# An antibody Fv against a HicA family toxin

The starting design is an antibody Fv that sits on its target mainly through CDR-H2 and CDR-H3, with further contacts from CDR-L1 and CDR-L3. The target is a HicA family toxin from a type II toxin-antitoxin system of Actinomycetes.

Target: MPVLVMAPLTSATMGEQWPSLRGRRMRAILERLCGDPVRREGSHCTFRSPKTGELFTFAYHDNREIRGHMVRRILVVDVGLKTEEARREAR

Starting design: VH: QVQLVESGAEVKKPGSSVKVSCKASGGSFRSPYISWVRQAPGRGLEWMGRFHTILGIANYAQNFPGRVTITADKSTSTVYMELRSLTSDDTAVYYCARDRGSTPLKVWGQGTMVTVSS VL: AIRMTQSPSTLSASVGDRVTITCRASQTVDKLLAWYQQKPGKAPKLLIYDASKLQSGVPSRFSGSGSGTEFTLTISSLQPDDFATYYCQQYYDGNAYTFGQGTRLEIK

Folding the sequences together gives this model.
């Protein structure tokens, strides 16, 4: 990850960082918001987005961490939550 | 287990609207969706649509074009189904059901009879 | 929408018989297929989910099979309590659930 050495980060930029989540927690969030997976193949679960109707696949391992940028992408882009709703879910 | 309690039976005239409620006992839906299914006397089951209890969006069956609106009041854990422009073909029992997404419908309300007649 | 077609529409059988009801989908629904039993004046009761999994509290004489577009519900030894109408339902497309038209099981 490149470091922005010459530019200071604003507090708004720093406040947009997202926590990492364990895989079991992310799966629980997805099951609550999207329902049960349409299909499960190995470590991959396929969910239907409640907002877009499109399928998306999530690879999970219950005890491994999912990095914050992926948590945001899954909740905002794939599930379709507004950013503040997604932050509340990720806590 | 959560119970779904629906509003009482209704008698309506053609051309009017009906709004059926579905309240989750215990103060929580405990599912991402609530589905609505109807059944005319002596006929089969017909899915009407569902409401996402967290995101607040609804999906509707195509055979009710523009006639169904599903809404909710989160403070009372109640989902509403409104069917407009009623005809006698809309006489049916209307069920709500807990819907976990791509899963079967396990928990159903008791059903609301809506009769449409002159 | 995915059309679900059941056969037969009406089935007559005797206590102790093995009966089979079929359900065909107009396109694949994978294994996301449920069977319900409904008796007059009551809401449908879930029997089988994910094509072949028995719902808790349902007698083991009920079973389901199939995947994709062809599914069956089997009652291995028909009992008097099994007089009812049976419905299949796909939940593969969560934005457009559809039911079969129903099979009325009459006991001779």

All structures and binding changes described here are computed, with none measured in the lab. Binder residues carry the prefix H: for the heavy chain or L: for the light chain, and target residues carry none. Numbering is sequential along each chain.

In CDR-H2, H:H52 hydrogen-bonds to the backbone of L33 and rests against L33 and P50. Nearby, H:I54 lies on R32, and H:L55 covers P50 and L81. In CDR-H3, H:R100 holds D36 through a salt bridge and a backbone hydrogen bond, while H:S102 meets V38 and H:T103 meets D36. On the light chain, L:D30 pairs with R39, L:L32 leans on V38, and the backbone of L:Y92 hydrogen-bonds to R48.

Each variant is built on, and compared with, the parent sequence, meaning the best design so far. Its mutations are kept only if it outperforms that parent.

## The heavy chain around P50

H:Y33→F, in CDR-H1, is predicted to be neutral. The tyrosine only grazes C34 and P50, whereas phenylalanine, lacking the hydroxyl, settles against P50. Elsewhere H:I57 reaches K51 and L:D93 forms a salt bridge with R48, but H:S102 leaves V38. New contacts need not add up to a better design.

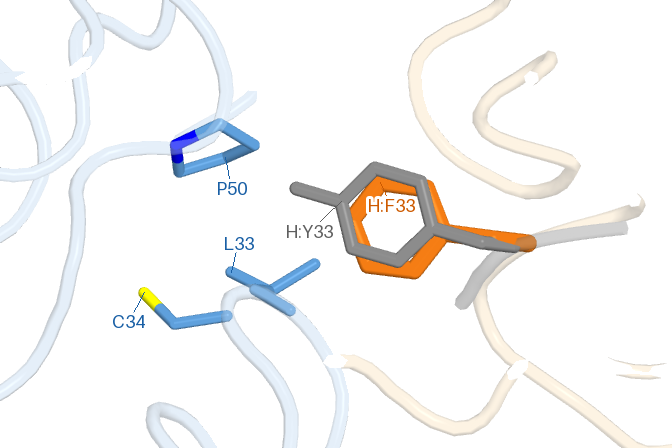
H:Y33→F beside L33, C34 and P50, with the old side chain in gray, the new one in orange and target residues in blue. Here and below, any dashes link polar atoms that lie close in one sampled model; the description keeps to bonds found in a majority of the models.

The CDR-H2 variant H:L55→P/H:I57→E underperforms in silico. Proline keeps the leucine's contact with P50 but loses L81. Glutamate turns a glancing contact with K51 into a salt bridge, and new hydrogen bonds form to the target backbone, while H:I54 and H:T103 lose their packing. The polar gains may not repay the lost packing, although the two mutations cannot be judged separately.

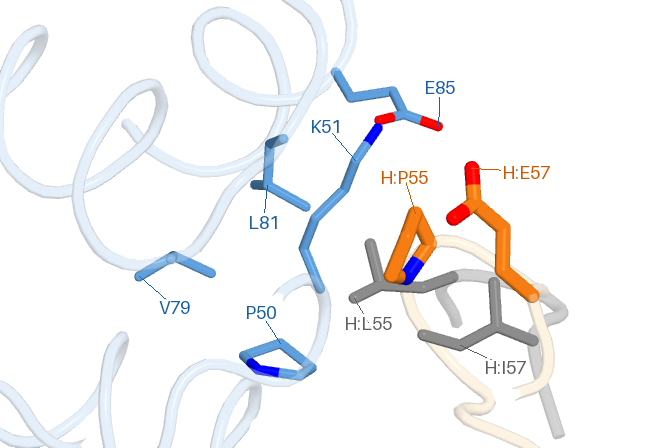
H:L55→P/H:I57→E with P50, K51, V79, L81 and E85.

## The light chain at V38 and R48

In CDR-L1, L:L32→G makes no appreciable difference to the prediction. Removing the side chain removes its contact with V38, which suggests that this hydrophobic contact is dispensable.

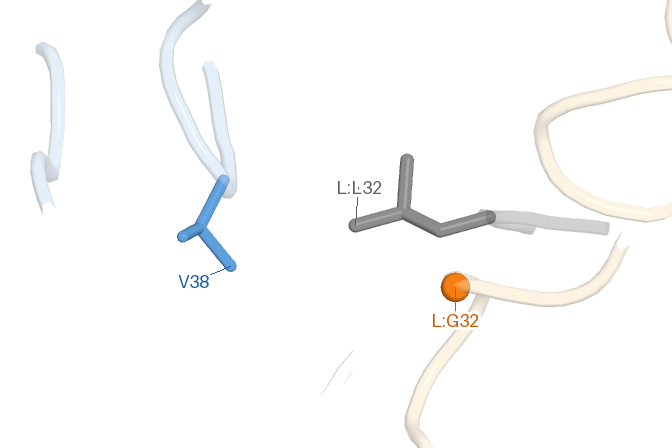
L:L32→G next to V38.

L:G94→S, in CDR-L3, comes out neutral too. Serine hydrogen-bonds to R48, which glycine merely brushes, and H:I57 picks up K51. The new bond may do little more than replace bonds to water.

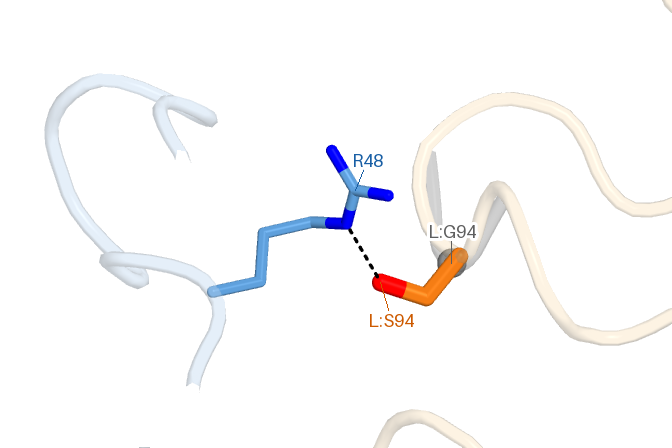
L:G94→S next to R48.

## The target helix and its neighbouring loops

H:P32→W/L:D93→L, spanning CDR-H1 and CDR-L3, performs on a par with the parent sequence in silico. Proline lightly touches R32, L33 and G35, while the much larger tryptophan finds no stable partner. Leucine stays at the fringe of R48, as aspartate does. Gains by H:I57 and L:N95 along P50 to T52 come with the loss of H:I54 from R32.

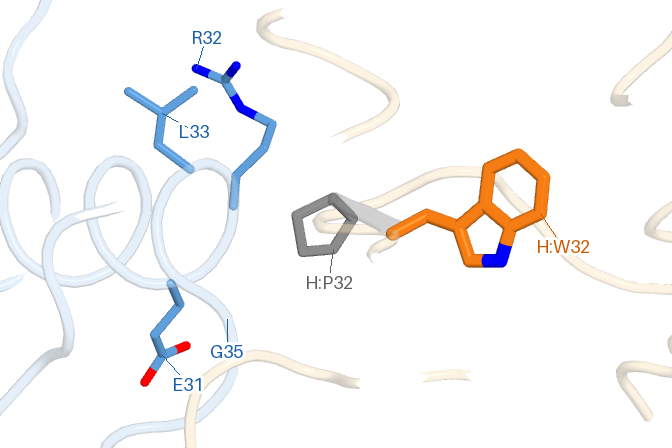
H:P32→W with E31, R32, L33 and G35.

H:L55→R is predicted to be strongly deleterious. Leucine covers the nonpolar pair P50 and L81, and with arginine the complex has no reliable modelled arrangement. A long, charged side chain probably suits this hydrophobic patch poorly. Because the mutation is made alone, the effect can be assigned to this position.

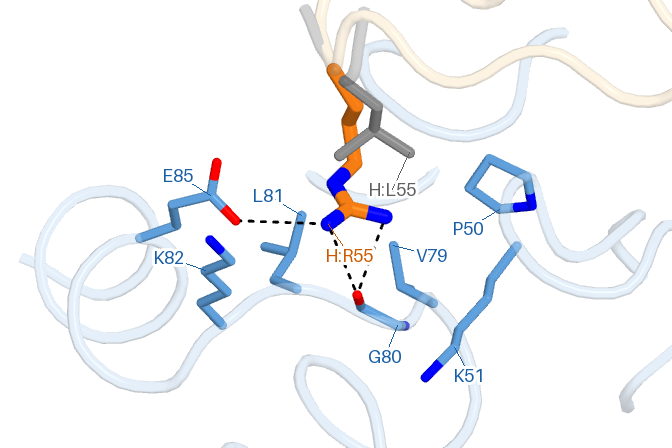
H:L55→R among P50, K51, L81, K82 and E85.

The variant H:P32→F/L:Y92→D underperforms by a wide margin in silico. Phenylalanine gives up the proline's faint contacts, aspartate loses the backbone hydrogen bond to R48, and the surrounding contacts shift much as in the tryptophan variant. Since that variant tolerates a bulky ring at H:32, suspicion falls on the aspartate, though it is not tested alone. An acid placed near an arginine does not guarantee a salt bridge.

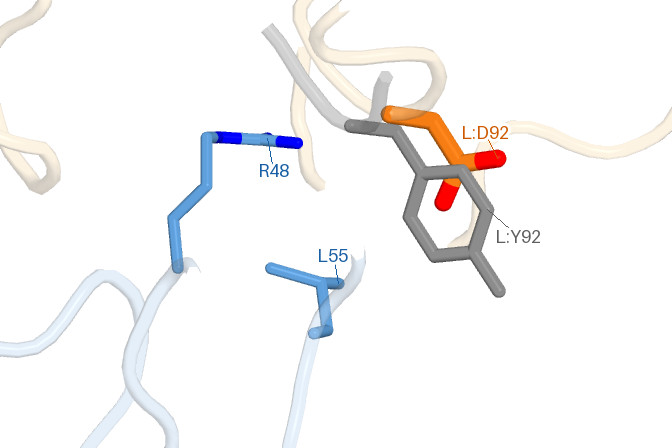
L:Y92→D with the target's R48 and L55, the old binder laid onto the new pose.

For H:H52→I/H:T103→R/L:G94→E, the predicted effect is severely deleterious. In the parent sequence these positions meet L33 and P50, D36, and the edge of R48, respectively. The variant cannot be placed on the target with confidence, so its contacts are unknown. Isoleucine cannot reproduce the histidine's side-chain hydrogen bond to L33, which is one possible cause among three mutations.

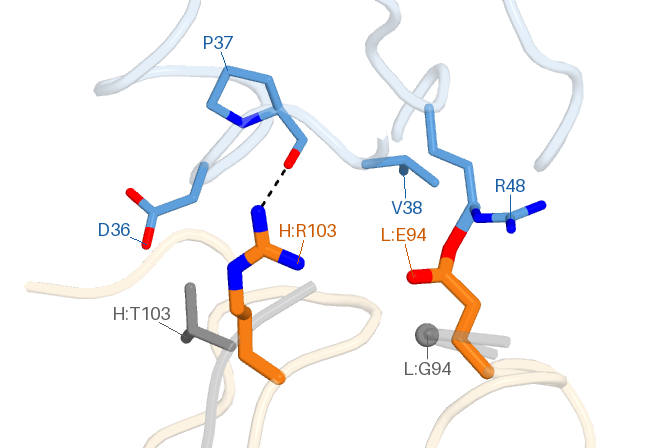
H:T103→R/L:G94→E with D36, P37, V38 and R48.

H:P32→T/H:I54→Y/H:L55→D falls far below the parent sequence in silico. Threonine makes no lasting contact, and tyrosine trades R32 for packing on L33 and a hydrogen bond to E89. Aspartate loses L81 and only skims P50 and K51. The bond from H:H52 to L33 also disappears, as does the contact of H:T103 with D36. No single cause is isolated, but the result fits a preference for leucine over charged residues at H:55.

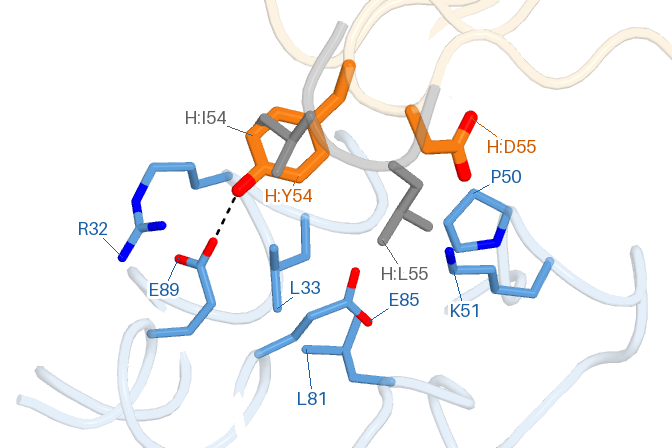
H:I54→Y/H:L55→D with R32, L33, P50, L81 and E89.

## Both chains along R48 to T52

L:Y92→K, in CDR-L3, is predicted to be beneficial and joins the parent sequence. The tyrosine's backbone bond to R48 goes, leaving lysine in slight contact with the target's R48 and L55, and L:D30 loses its salt bridge to R39. Meanwhile H:I57 gains K51, and L:N95 bonds to the backbone of T52. Both gains also appear in the much poorer variant carrying aspartate here, so the contacts do not explain the improvement.

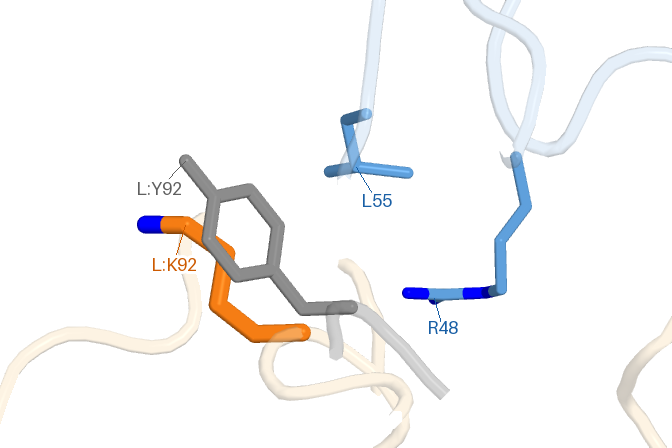
L:Y92→K with the target's R48 and L55, the old binder overlaid on the new pose.

With H:Y33→L/H:I57→L, the prediction is essentially unchanged. In the new parent sequence, H:Y33 rests on C34 and bonds to the backbone of R48, but leucine retains only a light touch on C34. At H:57, leucine keeps K51 and lets go of P50. Neither the ring nor the hydroxyl of H:Y33 appears essential.

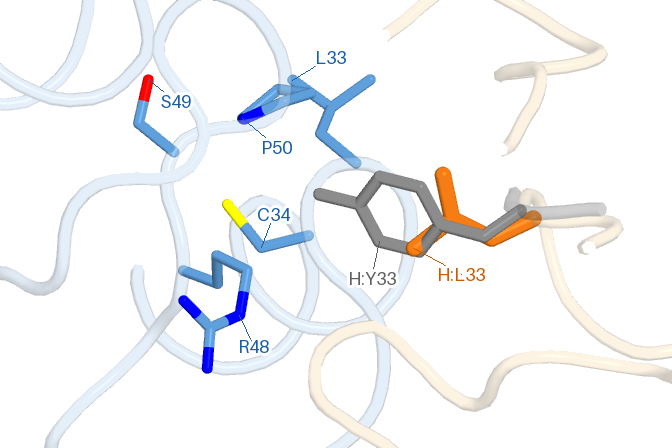
H:Y33→L with L33, C34, R48, S49 and P50.

H:H52→V/H:S102→K/L:Y97→F underperforms sharply in silico. All three original residues make hydrogen bonds, H:H52 to the L33 backbone and the other two to R48, and the variant has no dependable pose. Valine and phenylalanine lack the polar groups for those bonds, and lysine may be repelled by R48. Any of these could contribute.

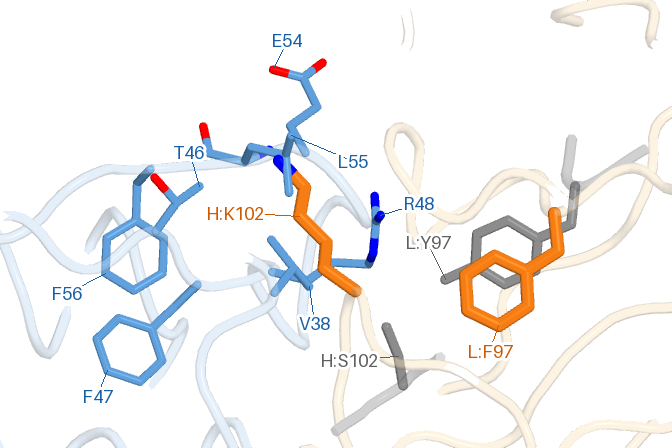
H:S102→K/L:Y97→F with target residues including V38, T46 and R48, the variant laid onto the earlier design's pose.

H:H52→N/H:S102→G outperforms the parent sequence in silico, and both mutations are carried forward. Asparagine preserves the histidine's bond to the L33 backbone and its contact with P50. Glycine bonds to R48 through its backbone, replacing the serine's bond. In addition, H:P32 closes onto C34, and H:T103 and L:Y91 onto V38. The smaller residues may allow a closer fit while keeping the hydrogen bonds, though the credit belongs to the pair.

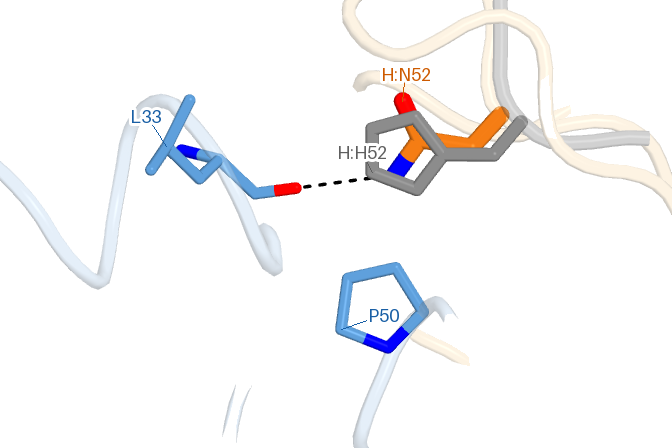
H:H52→N beside L33 and P50.

The CDR-H2 mutation H:G56→S is neutral in the prediction. Neither residue has a consistent contact with the target. The bond from H:G102 to R48 disappears without evident cost.

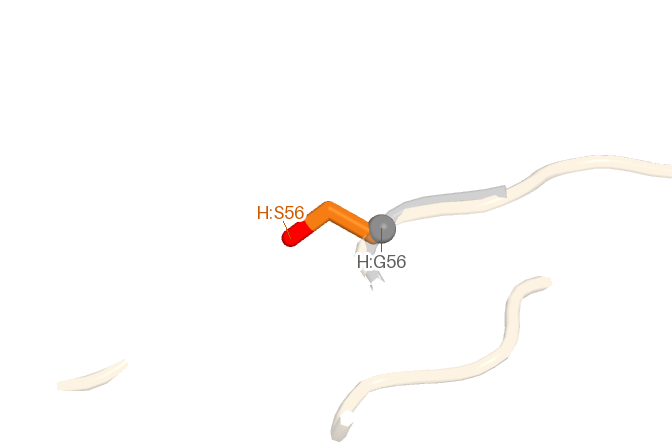
H:G56→S, with no target residue close enough to be drawn.

## CDR-H1 and CDR-H3 along L33 to D36

H:Y33→E/H:I34→L/H:K106→D is predicted to be beneficial, and this variant becomes the parent sequence. Glutamate gives up the tyrosine's bond to R48 and its close packing on C34 and P50. Neither H:34 in CDR-H1 nor H:106 in CDR-H3 holds the target before or after.

The gains lie elsewhere: H:P32 meets L33, H:I54 rests on R32, and H:G102 switches from R48 to a backbone-to-backbone bond with D36. Contacts of H:T103 with V38 and L:L32 with R39 are lost. The three mutations may act indirectly by reseating the loops, but their individual shares are unknown.

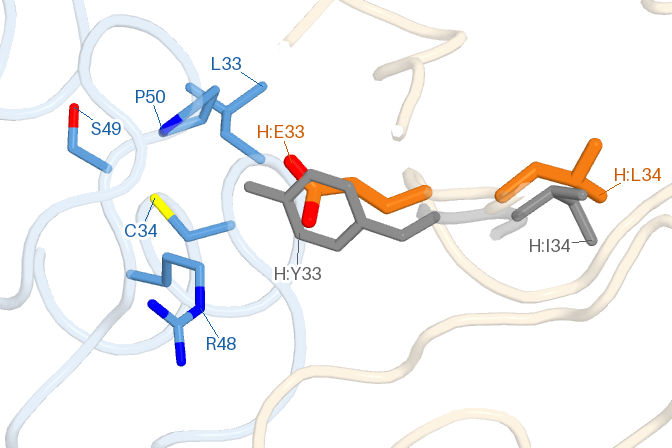
H:Y33→E/H:I34→L with L33, C34, R48, S49 and P50.

## Polar contacts at K51, D36 and R48

H:N59→I/L:Y91→W, in CDR-H2 and CDR-L3, roughly matches the parent sequence in silico. Isoleucine exchanges a hydrogen bond to the K51 backbone for packing against T52. Tryptophan keeps the backbone bond to R48 and adds contact with V38. These gains may be offset as H:I54 leaves R32 and H:I57 leaves P50.

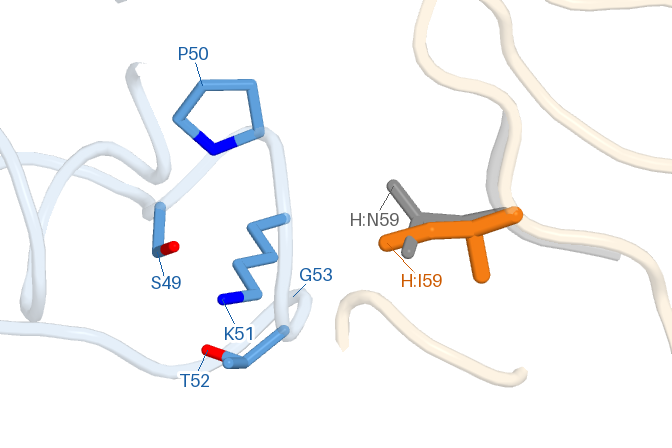
H:N59→I along S49, P50, K51, T52 and G53.

In CDR-H3, H:R100→A is predicted to be neutral. The salt bridge to D36 vanishes, while the bond between the two backbones survives. Prominent as it looks, the charge pair appears to contribute little.

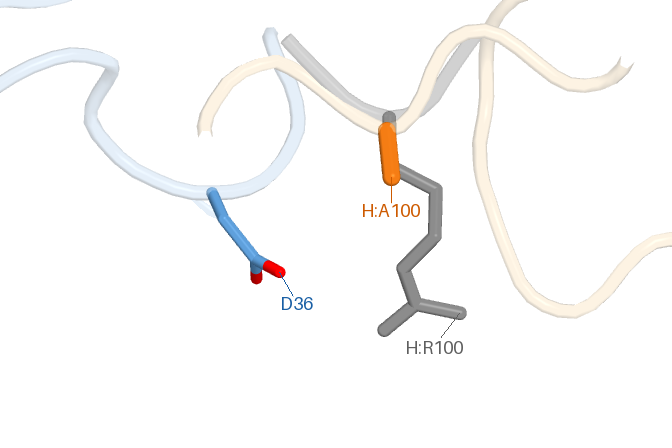
H:R100→A next to D36.

L:D50→T/L:Y91→N/L:Y97→F leaves the prediction about where it is. In CDR-L2, threonine grazes V38 just as aspartate does. In CDR-L3, asparagine retains the backbone bond to R48, and phenylalanine lies more fully against R48 than tyrosine does. H:R50 escapes the nearby positive charge of R48 and bonds to the P50 backbone, but H:I54 loses R32. The tolerance of L:Y97→F here hints that its two heavy-chain companions drive the earlier sharp drop, although the background differs.

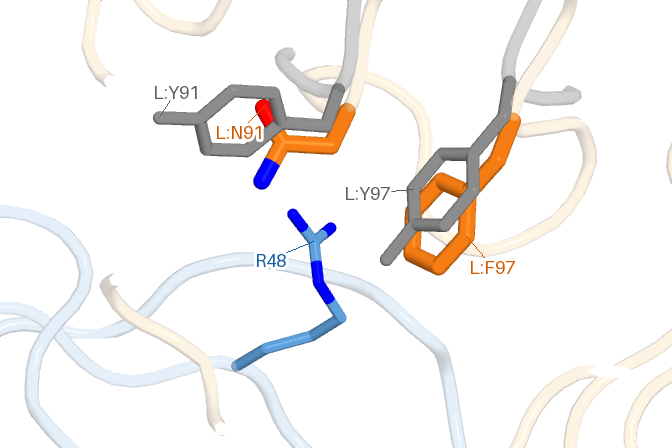
L:Y91→N/L:Y97→F around R48.

## The interface as a whole

The best design carries H:Y33→E/H:I34→L/H:H52→N/H:S102→G/H:K106→D/L:Y92→K. It far outperforms the starting design in silico, and its interface is predicted with confidence.

Final design: VH: QVQLVESGAEVKKPGSSVKVSCKASGGSFRSPELSWVRQAPGRGLEWMGRFNTILGIANYAQNFPGRVTITADKSTSTVYMELRSLTSDDTAVYYCARDRGGTPLDVWGQGTMVTVSS VL: AIRMTQSPSTLSASVGDRVTITCRASQTVDKLLAWYQQKPGKAPKLLIYDASKLQSGVPSRFSGSGSGTEFTLTISSLQPDDFATYYCQQYKDGNAYTFGQGTRLEIK

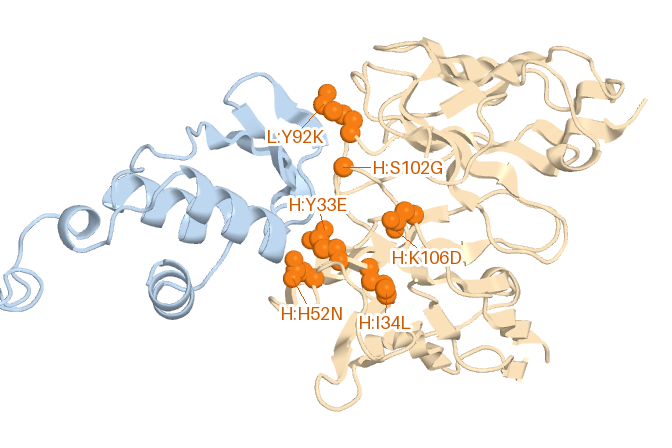
The whole final complex, with the target in pale blue, the binder in pale orange and side chains that differ from the start as orange spheres.

The predictions favor a binder anchored by CDR-H2 around L33, P50 and L81. They prefer a hydrophobic leucine at H:55 to cover P50 and L81, and a polar side chain at H:52, asparagine or histidine, to bond to the L33 backbone. H:P32, H:I54 and H:I57 supply surrounding packing that is more negotiable.

At D36 and R48, backbone hydrogen bonds persist through side-chain changes at H:100 and L:91, so those positions allow some freedom. Lysine is favored at L:92, for reasons the contacts leave open. Glycine at H:102 is favored together with asparagine at H:52, and H:E33, H:L34 and H:D106 are favored as a set.

The clearest thing to avoid is arginine at H:55. Aspartate or proline there, aliphatic residues at H:52, positive charges at H:102 or H:103, and aspartate at L:92 are also suspect, though each appears only in combination. Overall, the predictions favor preserving the hydrophobic patch and the bonds to the target's backbone over adding salt bridges.